# Mutating a nanobody against a YopX domain protein

The target is a YopX protein domain-containing protein from Bacilli.

Target sequence: MTVEIGSLNEYEIEDMRVFRVDEYQWIAAPTLLHALVEYDSQDSLEIEYLQDIEECNISKDGLWDSDCVTEQEELDVRNGKITLLPADEVSFGQFGIFNGEVCKWTSFSDVIKKQGVGVYVIACTEN

Starting nanobody, numbered sequentially along the chain: EVQLLESGGGEVQPGGSLRLSCAASGFVSRWDPMSWYRQAPGKQREWVSTITYKGSTDYAESVKGRFTISRDNAKNTLYLQMSSLRAEDTAVYYCAKASPIVVRGGPPPYEPYWGQGTLVTVKP

Structure prediction before any mutation:
């Protein structure tokens, strides 16, 4: 069964929101319904957990993002020129190493600004 | 901004029971697991029990069958029901919340937030 939702044409960057839909996934979307349709397309949605979906604060919440790290920044981190802080003390724009990758702590709003309007998994902690 | 406050500790005779509570304030994601740890005098802090949001539980072998972890998601509160207490259970008990460090792909590392602890003393 397919749920039809409205066109993305009517949404702007400022409309974008982020929803934590389970233990492992965060979905960026303009509305909760858009996020749920995307999540349901993965055969992952369980109706008993719908009330547990959490909306994130896109200015305060973020992710460790390797895509925004320049080659020079990576070298500076790996060569010890940049001091790494514990994950709970870091500010946006600072660095860490996770799963062997140099990452930058990046707000959801900054990722959305780069990726644009849409419905997409913005962060996932599962392989 | 997340604060974890343990309570319910005290003195008890061997074979007795206590119920520990941990109240969480500030934003605490329901999806993150919560745990109890303990530290006896002169020993390293050790894991006691973990509960996931969906209610899956796990216990250290030394407490299995005697301790029960539970959570009240509406009150943002974690519990540890301890029974059949023994002298070796004497410790400061800590509530912990472990949020996954969100990365773009891959298994999450995480750092636990800790409460300040509540003392449990089982008299000889």
């Amino acid at each position: 069964m397919t749920v039809e939702i409205g066109s993305l044409n009517e949404y702007e960057i400022e409309d974008m929101r982020v929803f934590r839909v389970d233990e492992y996934q965060w979905i960026a979307a303009p509305t909760l319904l858009h996020a749920l349709v995307e999540y349901d397309s993965q055969d992952s949605l369980e109706i008993e957990y719908l009330q547990d979906i959490e909306e994130c604060n896109i200015s305060k919440d973020g992710l460790w993002d390797s895509d925004c790290v320049t080659e020079q920044e990576e070298l500076d981190v790996r060569n010890g020129k940049i001091t790494l802080l514990p994950a709970d003390e870091v500010s946006f724009g600072q660095f860490g190493i996770f799963n062997g990758e140099v990452c930058k702590w990046t707000s959801f709003s900054d990722v959305i600004k780069k990726q644009g309007v849409g419905v997409y998994v913005i962060a996932c902690t599962e392989n | 901004e997340v604060q974890l406050l343990e309570s319910g500790g005290g003195e008890v005779q061997p074979g007795g029971s206590l119920r520990l509570s941990c109240a969480a304030s500030g934003f605490v994601s329901r999806w993150d697991p919560m745990s109890w740890y303990r530290q006896a005098p002169g020993k390293q802090r050790e894991w006691v029990s973990t509960i996931t949001y969906k209610g899956s539980t796990d216990y250290a072998e030394s407490v299995k069958g005697r301790f029960t972890i539970s959570r009240d998601n509406a009150k943002n509160t974690l519990y540890l029901q301890m029974s059949s207490l023994r002298a070796e259970d004497t410790a400061v008990y800590y509530c912990a919340k472990a949020s996954p460090i969100v990365v773009r792909g891959g298994p999450p590392p995480y750092e636990p937030y800790w409460g300040q602890g509540t003392l449990v003393t089982v008299k000889p």

All structures and binding outcomes here are computed predictions, and none is measured in an experiment.

## 1. S29D

Binder S29 lies in the first binding loop, CDR1. Its contacts are unknown because the starting design cannot be placed reliably on the target. Is S29D a predicted gain, loss or wash?

A loss, so the starting design stays. The candidate adds a negative charge but is not reliably placed either, leaving no contacts to explain the result.

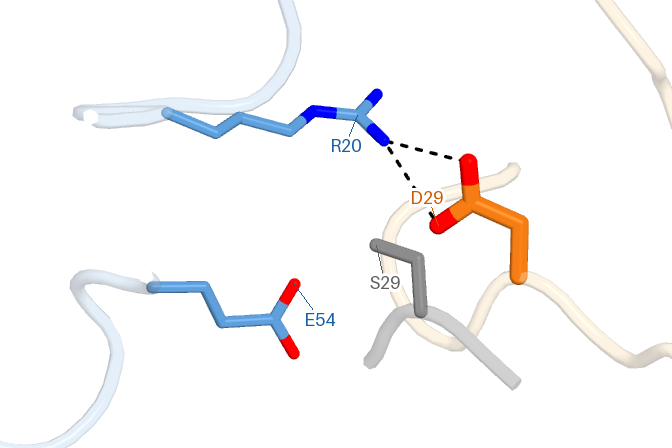
S29D with target R20 and E54, showing the old side chain in gray, the new one in orange and target residues in blue. Throughout, dashed lines are the polar contacts of just the one model drawn; the description keeps to bonds found in a majority of the models.

## 2. S29N

Is S29N, which puts a neutral amide at the same position, likely to make the binder stickier?

No, it is predicted to be less sticky and is dropped. Its placement is still uncertain, but since asparagine also loses, charge alone probably does not explain S29D.

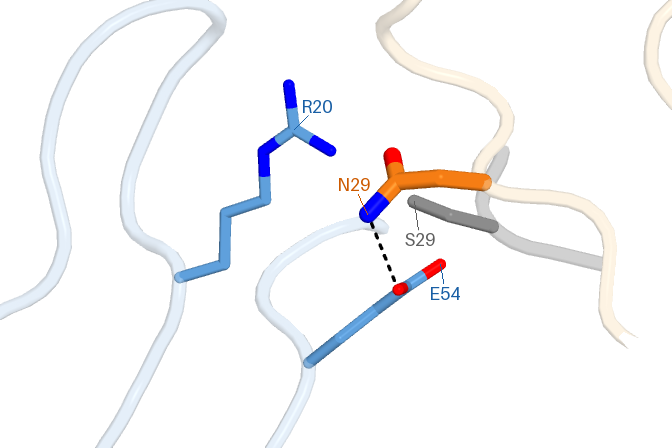
S29N with target R20 and E54.

## 3. S29H and Y53H

Neither binder S29 nor Y53, in CDR2, has known contacts at this stage. Do S29H and Y53H together make the binder stickier?

No, less sticky in the prediction, so the starting design remains. No dependable binding geometry emerges, and neither histidine can be blamed individually.

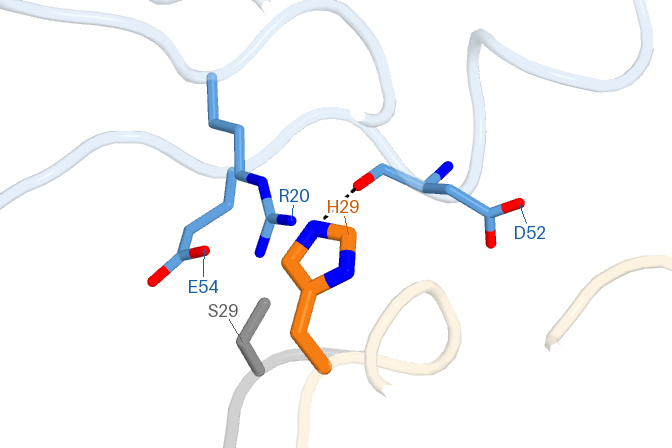
S29H with target R20, D52 and E54.

## 4. W31F

W31F shrinks an aromatic side chain in CDR1 whose contacts are likewise unknown. Is this candidate a stronger binder than the best design so far?

Yes, it is predicted to be far stronger, and W31F is carried forward. The binder now takes a defined position, with F31 nestled against target R20, V21, D22, E23, D52 and E54. The smaller ring probably fits better between the valine and the carbon portions of these charged side chains.

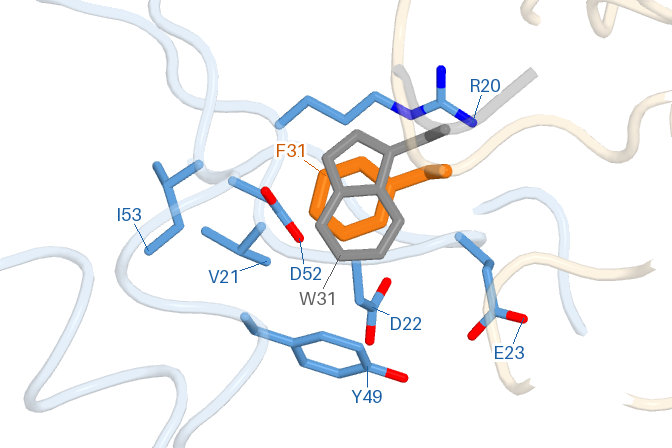
W31F amid target R20, V21, D22, E23 and D52.

## 5. S29M and P108N

Binder S29 now hydrogen bonds to target R20 and E54, while P108 in CDR3 rests on target T125. Would you rate S29M with P108N as positive, negative or null for predicted affinity?

Strongly negative, most likely, and both are discarded. The binder no longer docks convincingly. Methionine lacks serine's hydroxyl and asparagine lacks proline's rigidity, so either mutation could be responsible.

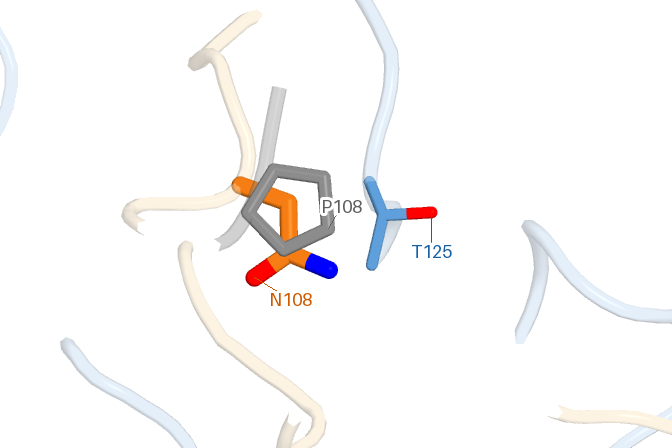
P108N with target T125.

## 6. D32S

Binder D32, in CDR1, forms a salt bridge with target R20. Would D32S be preferred over the best design so far for engaging the target?

No, the design with D32 is predicted to bind far better and stays. With serine, the binder's position becomes uncertain, suggesting that the charge pair helps anchor CDR1.

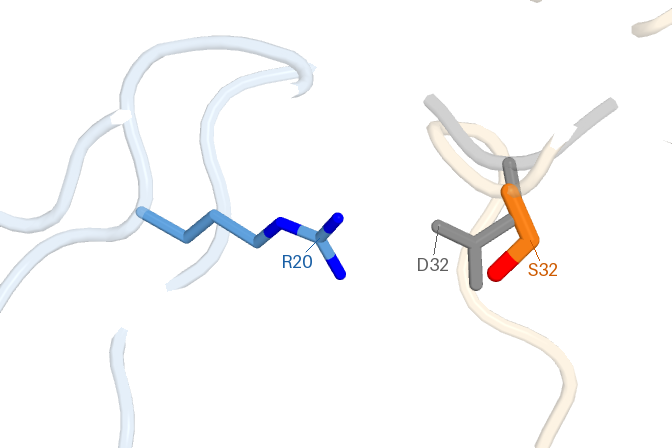
D32S with target R20.

## 7. V102I

Binder V102, in CDR3, lies against target W26 and L63 and shares a backbone hydrogen bond with target W64. Is V102I a gain, a loss or a wash?

A predicted gain, and it is kept. I102 preserves those contacts and also reaches target T125. Its extra carbon probably fills this hydrophobic patch more fully while retaining valine's branched shape.

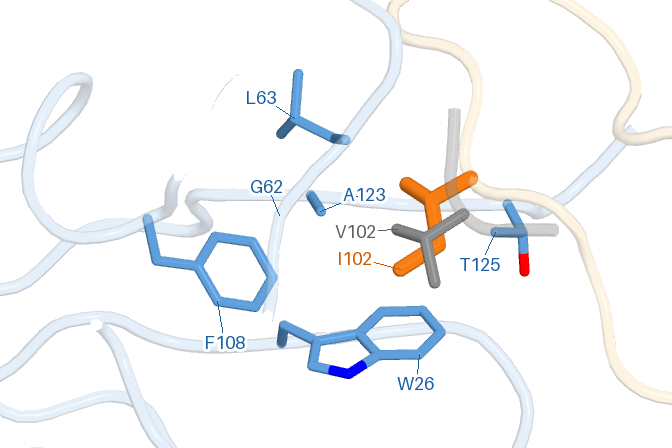
V102I with target W26, L63, F108, A123 and T125.

## 8. T52S

Binder T52, in CDR2, makes no consistent contact with the target. Is T52S likely to make the binder stickier?

No, predicted binding is about unchanged, so T52 stays. Serine makes no lasting contact either, which probably explains why the missing methyl group matters little.

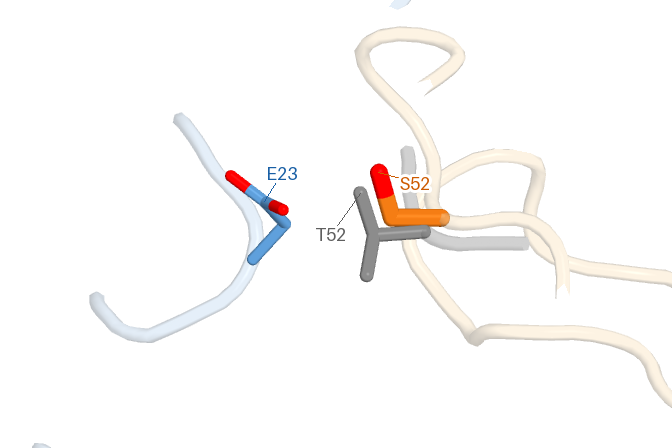
T52S with target E23.

## 9. F31W

Binder F31 touches target R20 through E23 and D52 through E54. With I102 now in the binder, does F31W make it stickier?

No, it is modelled as less sticky, and F31 stays. Tryptophan does dock this time, adding a hydrogen bond to the backbone of target D52 but losing target I53. The fit of the ring seems to matter more than the added bond.

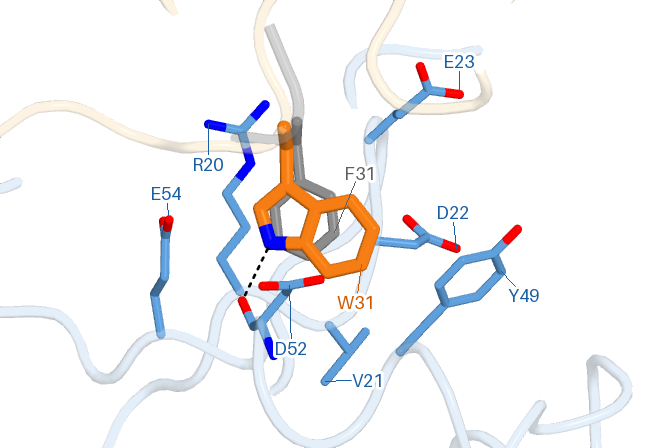
F31W amid target R20, V21, D22, E23, D52 and E54.

## 10. K54R and P109A

Binder K54, in CDR2, leans on target Y49, and P109, in CDR3, on target F98. Is the candidate with K54R and P109A a stronger binder than the best design so far?

Yes, it is computed to be stronger, and both mutations are carried forward. R54 forms a salt bridge with target E23, while A109 only grazes target F98. Binder P100 gains contact with target W26, and binder P107 loses a backbone hydrogen bond to target N99. The benefit could come from the charge pair, a resettled CDR3 or both.

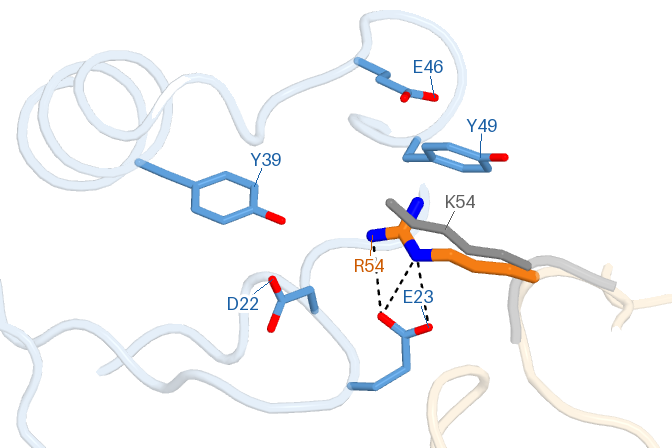
K54R with target E23 and Y49.

## 11. P100F and I101L

In CDR3, P100 sits against target W26, and I101 just brushes target W64 and A87. Are P100F and I101L together positive, negative or null for predicted affinity?

Most likely very negative, so neither is kept. L101 settles against target W64 and F98, but F100 only skims target R20 and W26, and binder V103 loses target F98. Removing proline may reshape the loop, or leucine may displace V103.

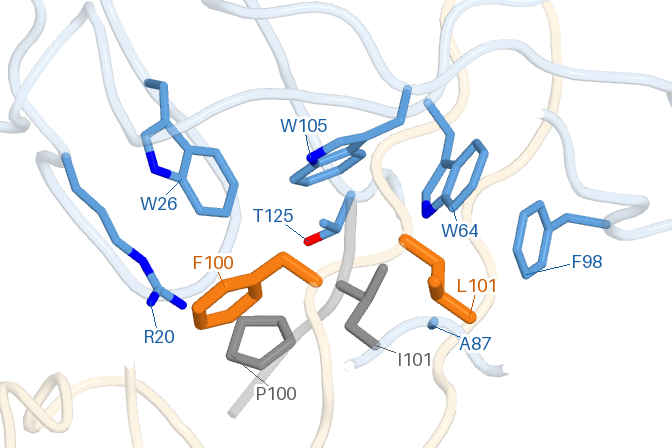
P100F and I101L with target R20, W26, W64 and F98.

## 12. V28T and R54S

Binder V28, in CDR1, scarcely reaches target E54, while binder R54 pairs with target E23. Would V28T with R54S be preferred over the best design so far?

No, neither design is predicted to bind appreciably better, so V28 and R54 stay. T28 remains peripheral, and S54 replaces the salt bridge with a backbone hydrogen bond to target E23. That bridge therefore looks dispensable, unless V28T offsets its loss.

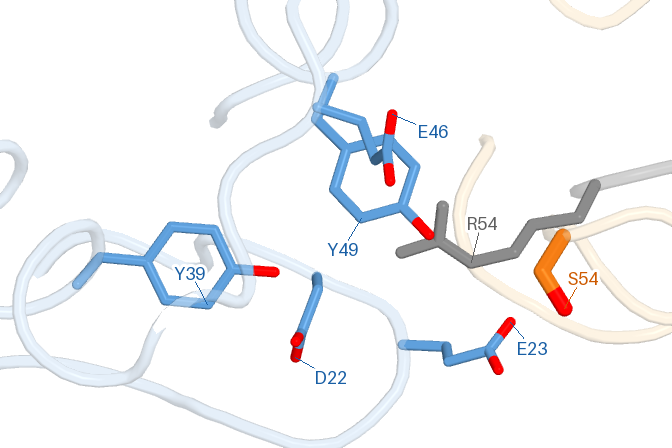
R54S with target D22, E23 and Y49.

## 13. D32W and R104F

Binder D32 pairs with target R20. In CDR3, R104 forms a salt bridge with target D65 and a backbone hydrogen bond with target W64. Do D32W and R104F amount to a gain, a loss or a wash?

A large predicted loss, and both are dropped. The binder has no reliable placement. Neither aromatic residue can form a salt bridge, and D32S suggests that losing D32 could suffice, so the cost of R104F is unknown.

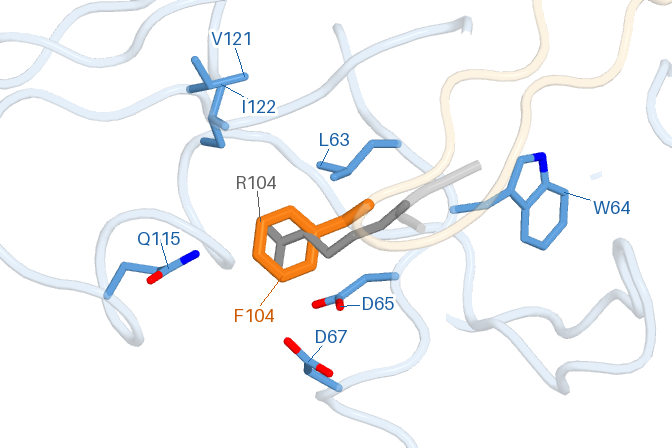
R104F with target L63, W64 and D65.

## 14. P107N

Binder P107, in CDR3, rests against target N99. Is P107N likely to make the binder stickier?

No, it is expected to be far less sticky, so proline stays. N107 hydrogen bonds to target N127 instead. Although some contacts form elsewhere, binder F31 loses target I53 and binder I102 loses target A123. Proline's rigidity may help seat the wider interface.

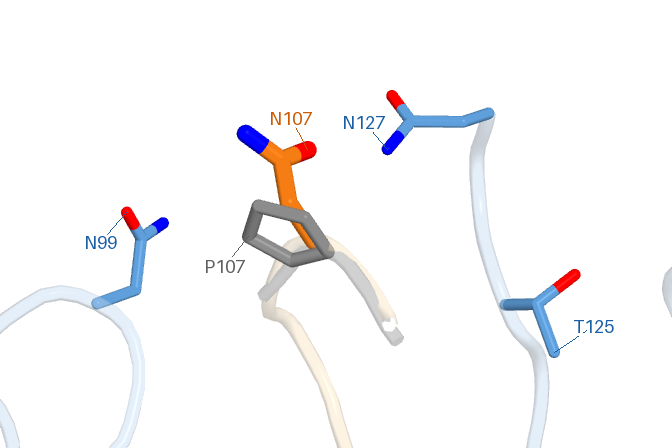
P107N with target N99, T125 and N127.

## 15. F31N

The ring of binder F31 spans target R20 through E23 and D52 through E54. Does F31N make the binder stickier?

No, far less sticky by prediction, and F31 is retained. N31 hydrogen bonds to the backbone of target D52 but gives up target V21, I53 and E54. The salt bridge to target D52 also passes from binder R30 to binder R54. A small polar amide apparently cannot fill the space that phenylalanine occupies.

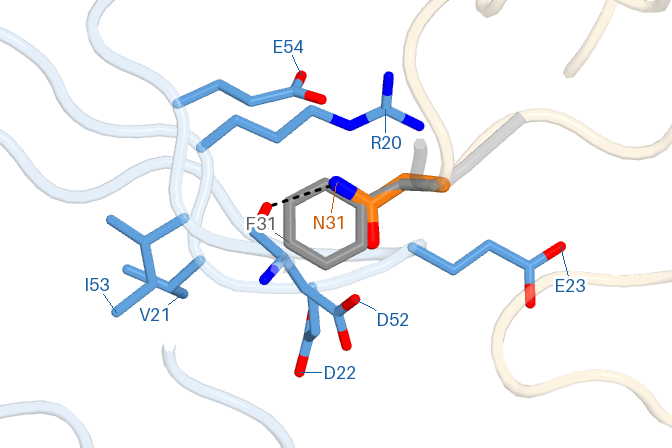
F31N amid target R20, V21, D52, I53 and E54.

## 16. I101R and A109P

Binder I101 lightly touches target W64 and A87, as binder A109 does target F98. Is the candidate with I101R and A109P a stronger binder than the best design so far?

No, it is predicted to be far weaker and is set aside. R101 presses against target W64, A87 and F98, and P109 regains F98, while binder R104 loses packing against target D65. A charge in nonpolar surroundings or a stiffer loop may be costly, but the mutations are not tested separately.

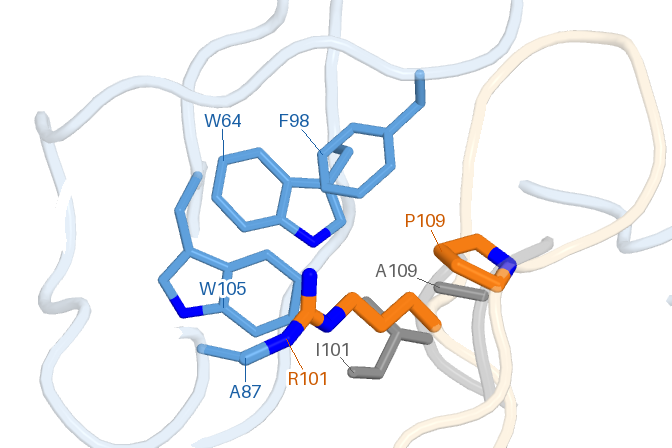
I101R and A109P with target W64, A87, F98 and W105.

## 17. V103Y

Binder V103, in CDR3, tucks against target W64 and F98. How would you rate V103Y for predicted affinity: positive, negative or null?

Strongly negative, most likely, so valine stays. Y103 keeps target W64 and adds a backbone hydrogen bond with target C124, but loses F98. Binder F31 and Y53 also lose contact with target I53 and Y49, respectively. The bulky ring may shift the whole binder, at a cost that new contacts elsewhere do not repay.

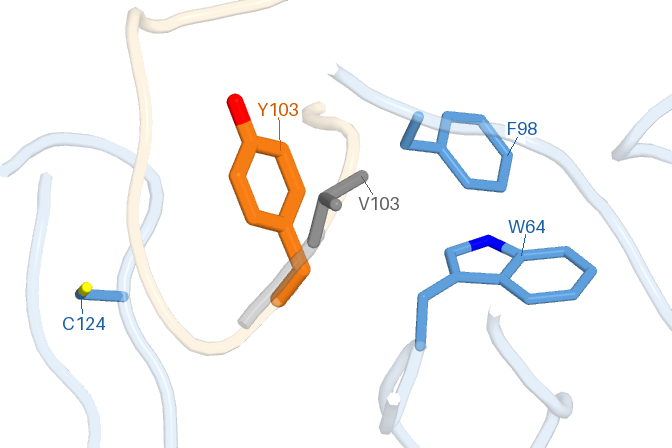
V103Y with target W64, F98 and C124.

## 18. P107G

P107G puts flexible glycine in place of the binder proline that touches target N99. Would it be preferred over the best design so far?

No, the proline version is predicted to bind better and is kept. G107 and binder V103 gain backbone hydrogen bonds with target E126 and C124, respectively, but contacts with target I53 and A123 disappear, as with P107N. This again suggests that proline holds a useful loop shape.

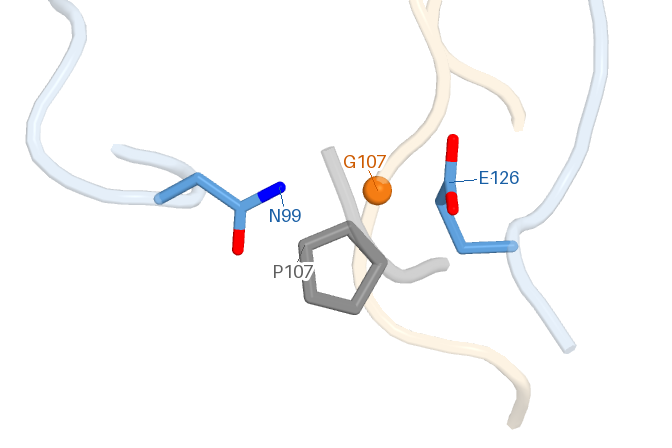
P107G with target N99 and E126.

## What this target wants from a binder

The best design overall carries W31F, K54R, V102I and P109A. It is predicted to bind far better than the start, with moderate confidence in the modelled interface.

Its sequence: EVQLLESGGGEVQPGGSLRLSCAASGFVSRFDPMSWYRQAPGKQREWVSTITYRGSTDYAESVKGRFTISRDNAKNTLYLQMSSLRAEDTAVYYCAKASPIIVRGGPPAYEPYWGQGTLVTVKP

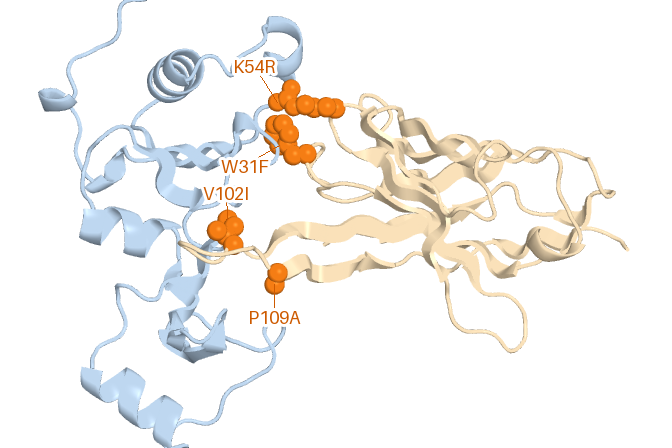
The final complex, with the target in pale blue, the binder in pale orange and side chains that differ from the start as orange spheres.

In CDR1, the predictions favor phenylalanine at position 31, against target V21, I53 and their charged neighbors, and aspartate at 32 to pair with target R20. Binder S29 hydrogen bonds to target R20 and E54, and every candidate replacing it fares worse. Binder R30 and Y53 engage target D52, though neither is tested alone. In CDR2, position 52 tolerates serine, and 54 appears to as well.

In CDR3, they favor compact hydrophobic side chains: isoleucine at 102 against target W26 and L63, valine at 103 against target W64 and F98, and proline at 107 against target N99. Binder I102 and R104 also bond to the backbone of target W64, and R104 pairs with target D65. Support for binder P100, I101, R104, P108 and A109 is less direct, since they change only alongside other mutations.

The predictions argue against removing the charge at binder position 32, placing tryptophan or a small polar residue at 31, putting a bulky ring at 103 and replacing proline at 107. In these models, extra hydrogen bonds do not make up for disturbed hydrophobic packing.